# Editing an antibody Fv against an anti-sigma factor antagonist

The starting design is an antibody Fv with no well-defined position on its target, an anti-sigma factor antagonist from Actinomycetes. All structures and binding effects here come from computation, not measurement.

Target: MSPLPIGSGTLREVDVPHDADPGDSAGPAAVPHCAVAESQLGDVRVLTVAGTVDVLTAPQLKAAIAAAAGSSPTAIVVDLTAVEFLASTGMGVLVEAHGQLAPAVRLVVVADGPATSRPLKLVGIANIIDLFSTLDEAVADITG

Starting Fv: VH: QVQLQQSGAELVRPGTSVKISCKASGYTLTNNLIGWVKQRPGHGLEWIGDIDLGDGATNYNEKFKGKATLTADTSSSTAYMQLSSLTSEDSAVYFCATPWFEEDYWGQGTTLTVSS VL: DIQMTQSSSSFSVSLGDRTTITCKASEDYLTHYAWFQQKPGNAPRLLISGLYPSQTGVPSRFSGSGSGKDYTLSITSLQTEDVATYYCQQASYTPTTFGGGTKLEIK

Co-folded model of the target and the binder:
């Protein structure tokens, strides 16, 4: 399947537009393929992301990070555990946000799956943005 | 100033096994993946697999399952690749490398010659 | 597997000329790709990343672009130190795959 919503290891050759009868014209397009919910734990803002983060939906994540940053939190946690696909545009949003927020606001990511944590490690984003397997681990490291 | 130091060149007989090492030093990596790449003259570069030095998790190219086995020693920050049932097709230069982002780091390469 | 095809295995270029190396992917819109330079006797070295277009330590005469299935590395004003083999790589799909390489030589 598609050029944009492609993550290493999560979209085998099946994702290429790619399969039987469903093809690219199957089913109705749901308007939002990405949901971002903000919550707060003390001085930490948590963004819970679900669905697909691609060229069409990455702006939603970018806007959510900007909104969370508006309160000058100690840190923002982007929780990707419910994300099914993370394209490089979504990864680019994380890199851009890190560059704009550090060191005043720490940006960290929670991811533990082939659609998210492995692409982030493989492409080296985890070299500059701390990656945790669970939200509890991220919060513990921030508040520790 | 990350440095990846690989073990030296190997000359081995067909049907044997060899173990190549890659020691990371000079920088504490926040991303613990070490990848392995095969280069044969005229065949370009092939990704073999990678290993996470933190938890030992591995991912393999299907072509190399059964040929390559990746292991790690966390205490010494060293990745290992064992190649088994060697044939002349395994004669190559093997590199270890970190994930690429702002910068990439590569070992110097280990030349393996399988000769009868 | 995603195939990355570099149609030219080698070609000769005059000093100071502009040249373009191409890489064609078997799938559209690879969002995570790179170009590597390798000089004889050395390991490959990152030149261009589609995700993080860092220019640190890479001369400004190198640039990359990608659209659809077509990915290019451009070198303006070729210098003697640019004699090397160039590889594209995609990391959007597992397994990550390399192009076959394009060797630049000086006329």
């Amino acid at each position: 399947m598609s050029p944009l919503p492609i993550g290493s290891g999560t979209l085998r050759e099946v994702d290429v537009p790619h399969d039987a009868d469903p093809g690219d014209s199957a089913g109705p397009a749901a308007v939002p393929h990405c949901a971002v919910a903000e919550s707060q734990l003390g001085d930490v803002r948590v963004l819970t992301v679900a669905g697909t983060v691609d060229v069409l939906t990455a702006p939603q994540l970018k806007a959510a990070i900007a909104a969370a940053a508006g309160s000058s939190p100690t840190a923002i946690v982007v929780d990707l555990t419910a994300v099914e696909f993370l394209a490089s545009t979504g990864m680019g949003v994380l890199v851009e946000a890190h560059g704009q927020l550090a060191p005043a606001v720490r940006l960290v990511v929670v991811a533990d799956g082939p659609a998210t944590s492995r692409p982030l490690k493989l492409v080296g984003i985890a070299n500059i943005i701390d990656l945790f397997s669970t939200l509890d681990e991220a919060v513990a490291d921030i508040t520790g | 100033q990350v440095q990846l130091q690989q073990s030296g060149a190997e000359l081995v007989r067909p049907g044997t096994s060899v173990k190549i090492s890659c020691k990371a030093s000079g920088y504490t990596l926040t991303n613990n993946l070490i990848g392995w790449v095969k280069q044969r003259p005229g065949h370009g570069l092939e990704w073999i697999g990678d290993i996470d030095l933190g938890d030992g998790a591995t991912n393999y190219n299907e072509k190399f399952k059964g040929k390559a086995t990746l292991t790690a020693d966390t205490s010494s920050s060293t990745a290992y690749m064992q190649l088994s049932s060697l044939t002349s097709e395994d004669s190559a230069v093997y590199f270890c490398a970190t994930p690429w982002f702002e910068e990439d780091y590569w070992g110097q390469g280990t030349t393996l010659t399988v000769s009868s | 597997d995603i195939q990355m095809t570099q149609s030219s295995s080698s070609f000769s270029v005059s000093l100071g000329d502009r040249t373009t190396i191409t890489c064609k992917a078997s799938e559209d819109y690879l969002t995570h790709y790179a170009w590597f330079q390798q000089k004889p006797g050395n390991a490959p070295r990152l030149l261009i990343s589609g995700l993080y277009p860092s220019q640190t330590g890479v001369p400004s005469r190198f640039s990359g672009s990608g659209s659809g299935k077509d990915y290019t590395l451009s070198i303006t004003s070729l210098q003697t130190e640019d004699v090397a083999t160039y590889y594209c790589q995609q990391a959007s799909y597992t397994p990550t795959t390399f192009g076959g390489g394009t060797k630049l030589e000086i006329k």

HC and LC mark the binder's heavy and light chains, each numbered sequentially. Every variant is built on the reference, the best design so far.

## Variant 1

Against the starting design, HC N31→H + LC Y52→F + LC T94→N wins on predicted affinity. The Fv now settles into a defined pose. HC H31, in CDR-H1, brushes target K121, A126, N127 and L131. LC F52, in CDR-L2, packs against target V95, a hydrophobic partner that may suit a ring without a hydroxyl. LC N94, in CDR-L3, makes no lasting contact. No single edit can be credited, and all three carry forward.

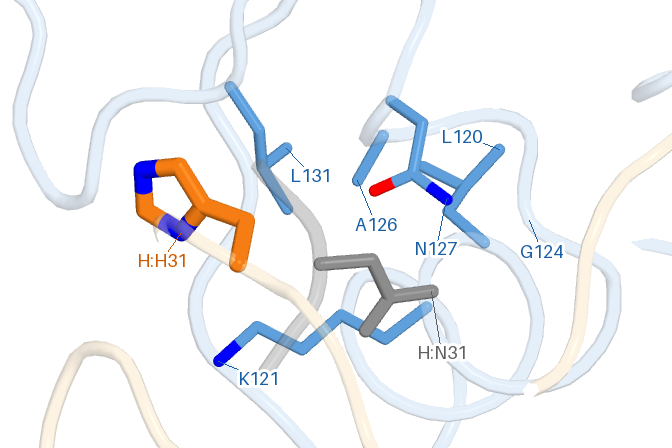
HC N31→H near target K121, A126, N127 and L131, with the old side chain gray, the new one orange and target residues blue. In every panel, a dashed line is a polar contact in that particular model; the description keeps to bonds found in a majority of the models.

## Variant 2

Introducing HC N59→I + HC F101→H + HC E103→R sharply lowers predicted affinity, and the pose becomes uncertain. In the reference, HC N59 in CDR-H2 lies against target R118, and HC F101 in CDR-H3 rests on target V95, G124, I125 and I128. HC E103 has no steady partner. Histidine may be too polar for that greasy patch, though the other edits could share the blame.

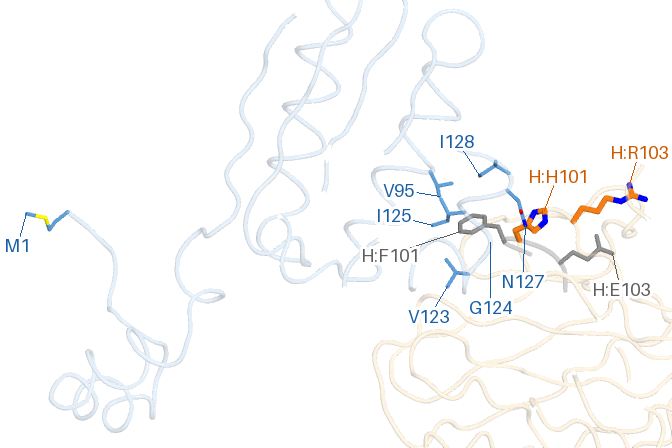
HC F101→H + HC E103→R with target V95, G124, I125 and I128.

## Variant 3

HC T30→K has essentially no effect on predicted binding. This CDR-H1 threonine has no steady contact, and the longer lysine only grazes target L131 and F132. The pose shifts and LC N94 gains a hydrogen bond to target R118, but the reference stays.

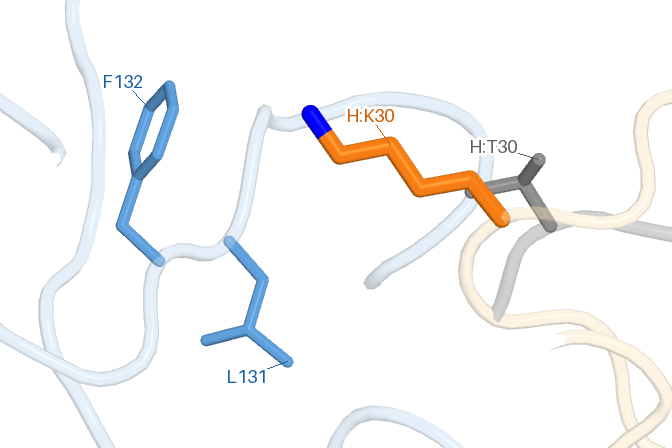
HC T30→K beside target L131 and F132.

## Variant 4

Of the reference and the LC A91→S variant, the better predicted binder is the variant. In CDR-L3, alanine makes no stable contact, while serine just reaches target L122. As the pose shifts, HC L29 gains packing on target I128 and HC F101 loses target I125. The benefit may come from this repositioning, since serine's own contact explains little. This variant becomes the reference.

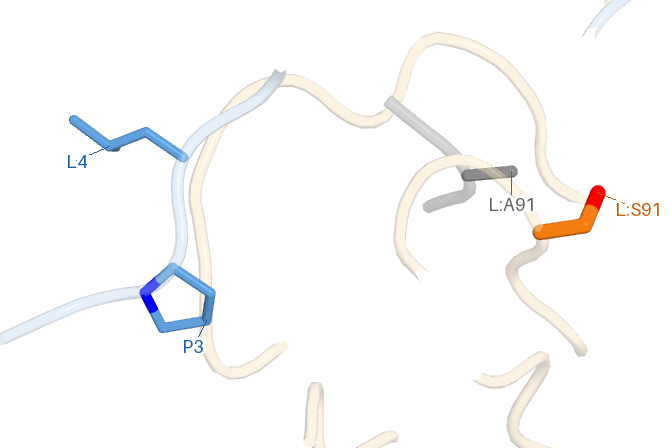
LC A91→S with target P3 and L4.

## Variant 5

Against the reference, HC H31→N + HC F101→G + LC Y93→K loses on predicted affinity. HC N31 hydrogen-bonds to target N127 and the K121 backbone, but gives up histidine's packing on target L131. Glycine lacks the ring that covered target V95 and I128. LC position 93 stays unengaged. The shifted pose also loses the salt bridge from HC D55 to target K121, so the new hydrogen bonds apparently cannot cover the losses.

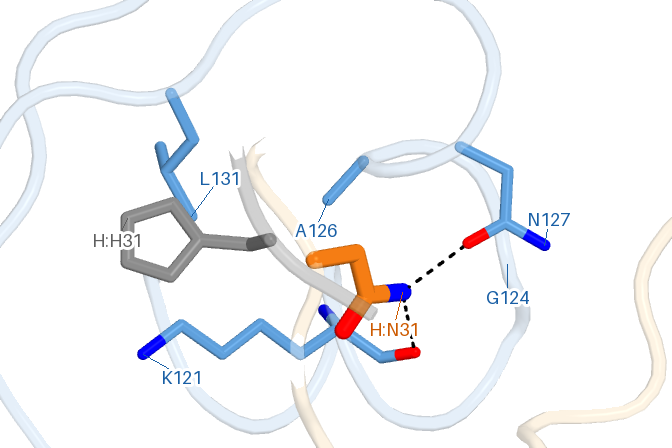
HC H31→N with target K121, A126, N127 and L131.

## Variant 6

Introducing HC D52→G + HC F101→G + LC F52→N greatly lowers predicted affinity, leaving no reliable pose. The edits remove a CDR-H2 salt bridge to target K121 and both rings that cover target V95. Losing charge pairing and hydrophobic packing together is a plausible cause.

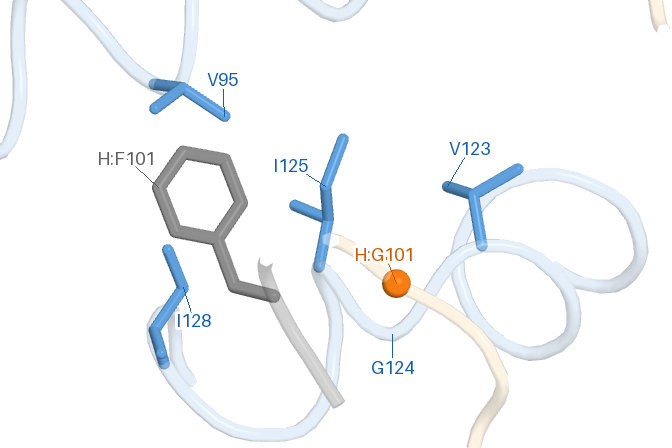
HC F101→G, with the variant laid onto the reference pose, near target V95, I125 and I128.

## Variant 7

HC L29→T + HC T30→D + LC Y93→L leaves predicted binding about level. In a shifted pose, HC T29 trades leucine's packing on target N127 and I128 for a hydrogen bond to N127. HC D30 loses threonine's hydrogen bond to the target L131 backbone, and LC position 93 remains idle. This stretch of CDR-H1 seems to tolerate some polar replacements. The reference is kept.

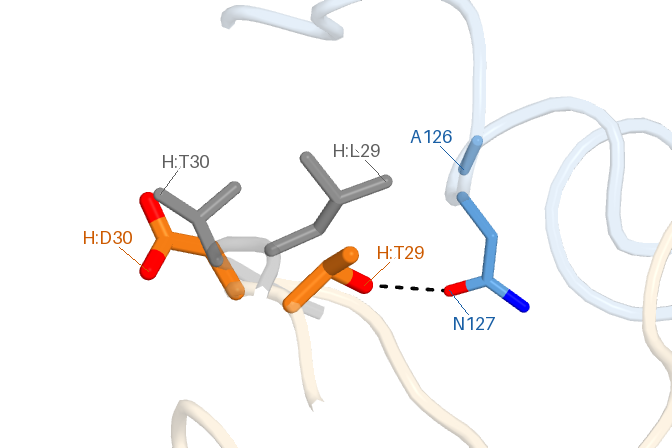
HC L29→T + HC T30→D near target A126 and N127, with the reference laid onto the new pose.

## Variant 8

Of the reference and HC L29→Y + HC P99→A + HC F101→L, the better predicted binder is the reference, by far. The variant has no dependable pose. HC P99 normally packs on target L122 and G124, and its ring may also brace CDR-H3. Alanine could loosen that loop, leucine lacks phenylalanine's flat face, and tyrosine may crowd position 29. These possibilities cannot be separated.

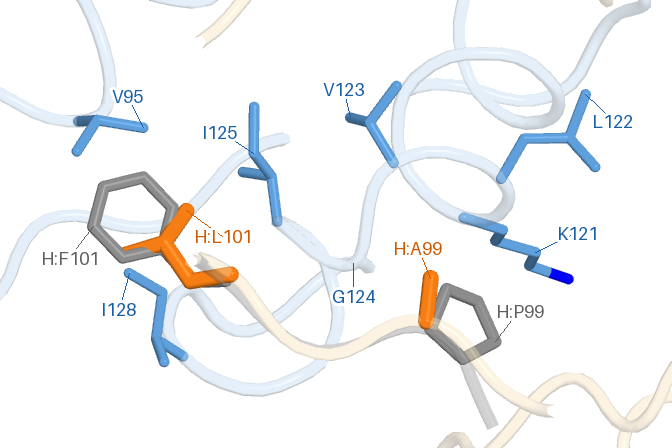
HC F101→L + HC P99→A with target V95, L122, G124 and I128.

## Variant 9

Against the reference, HC D52→L + HC D55→H + LC T31→N loses heavily on predicted affinity and finds no clear pose. Both aspartates form salt bridges with target K121, and neither replacement offers a negative charge. That probably matters more than the edit in CDR-L1, where LC T31 only skims target F85 and S88.

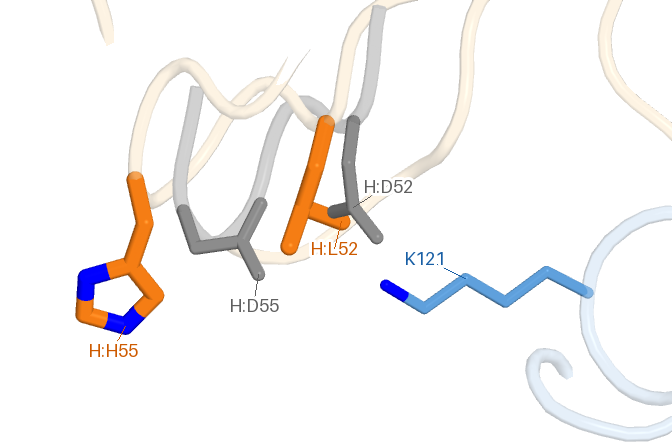
HC D52→L + HC D55→H around target K121, with the variant laid onto the reference pose.

## Variant 10

Introducing HC L29→F + HC L33→F + HC P99→V steeply lowers predicted affinity, and the pose is unresolved. In the reference, HC L33 packs on target K121 and L122, HC P99 shares L122, and HC L29 meets target N127 and I128. Bulkier side chains may not fit against this helical surface.

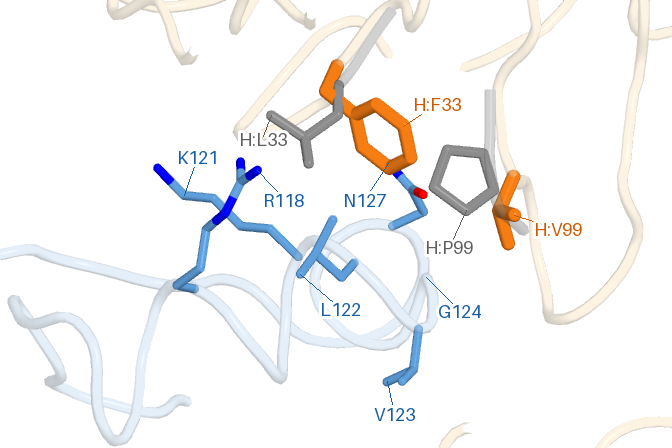
HC P99→V + HC L33→F near target K121, L122 and G124, with the variant laid onto the reference pose.

## Variant 11

HC T30→P + HC D50→L + LC L51→I severely weakens predicted binding, with no settled pose. Leucine cannot replace the salt bridge from HC D50 to target R118. Proline may distort CDR-H1 where threonine bonded to the target L131 backbone, and isoleucine changes the shape presented to target S88 and V123. Any of these could contribute.

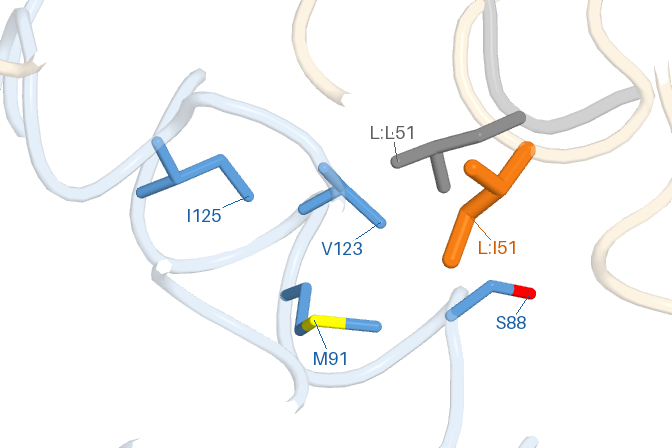
LC L51→I near target S88 and V123, with the variant laid onto the reference pose.

## Variant 12

Of the reference and the HC F101→G variant, the better predicted binder is the reference, by a wide margin. This edit alone leaves the pose undefined, suggesting that the ring anchors CDR-H3 on target V95 and I128. Variant 5 holds a pose and suffers less with the same glycine, so its cost seems to depend on accompanying edits.

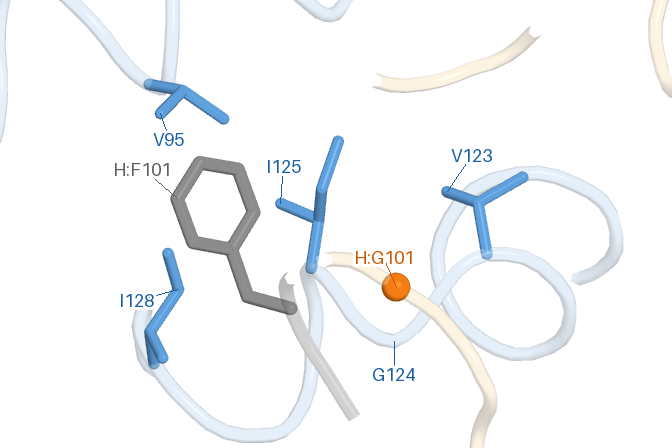
HC F101→G alone, laid onto the reference pose, with target V95 and I128.

## Variant 13

Against the reference, HC H31→N loses on predicted affinity. Asparagine again hydrogen-bonds to target N127 and the K121 backbone while releasing L131. The pose shifts, and HC F101 gains packing on target G124 and I125. However, HC D55 loses its bridge to target K121, HC L29 leaves I128 and HC P99 leaves L122. Histidine probably holds a better overall arrangement.

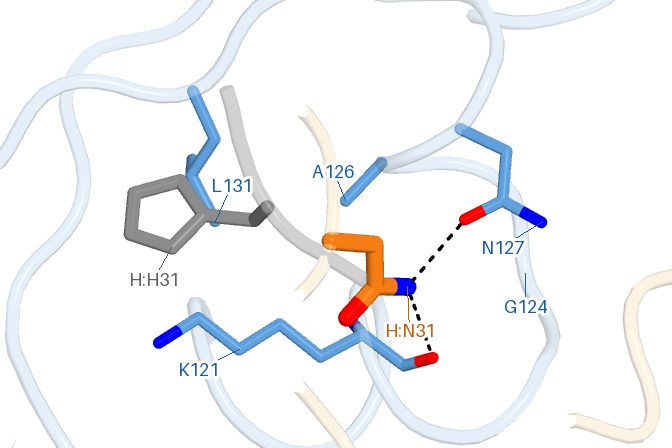
HC H31→N alone, with target K121, A126, N127 and L131.

## Variant 14

Introducing HC T30→K + HC N32→I + HC W100→Y greatly raises predicted affinity. Local contacts hardly explain it. HC K30 gives up a hydrogen bond and grazes target L131 and F132, HC I32 brushes target N127 as asparagine did, and HC Y100 packs on N127 as tryptophan did. The shifted pose may matter more: HC L29 now reaches target I129 and D130, and HC D52 adds packing on K121. The lysine edit alone tied on an earlier reference, and the gain belongs to the set, which is kept.

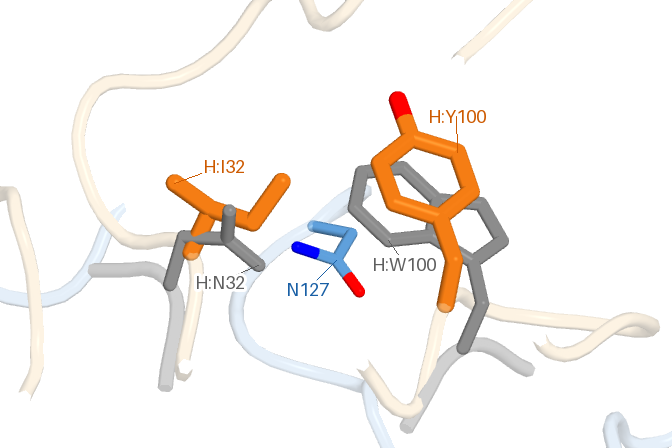
HC W100→Y + HC N32→I beside target N127, with the reference laid onto the new pose.

## What the target wants

Variant 14 is the best design overall, with a confidently modelled interface and far better predicted binding than the start. It combines the edits of variants 1, 4 and 14.

Final Fv: VH: QVQLQQSGAELVRPGTSVKISCKASGYTLKHILIGWVKQRPGHGLEWIGDIDLGDGATNYNEKFKGKATLTADTSSSTAYMQLSSLTSEDSAVYFCATPYFEEDYWGQGTTLTVSS VL: DIQMTQSSSSFSVSLGDRTTITCKASEDYLTHYAWFQQKPGNAPRLLISGLFPSQTGVPSRFSGSGSGKDYTLSITSLQTEDVATYYCQQSSYNPTTFGGGTKLEIK

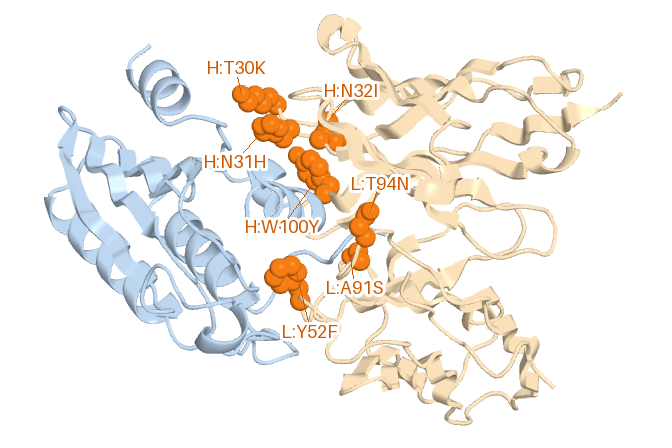
The final complex, target pale blue and binder pale orange, with side chains that differ from the start as orange spheres.

The predictions favor acidic partners for the target's basic helical residues: HC D50 for R118, and HC D52 and D55 for K121. They also favor close hydrophobic packing, with HC F101 on target V95 and I128, HC L33 and P99 on L122, and LC L51 on S88 and V123. HC H31 spans target K121 and L131, HC Y100 meets N127, and HC L29 lies along N127 to D130.

Single edits argue against glycine at HC 101 and asparagine at HC 31. Combined edits suggest, less firmly, avoiding loss of the aspartates, replacement of HC P99, and aromatic bulk at HC 29 or 33. Extra hydrogen bonds alone do not ensure better predicted binding, so judge each edit by what the whole interface keeps.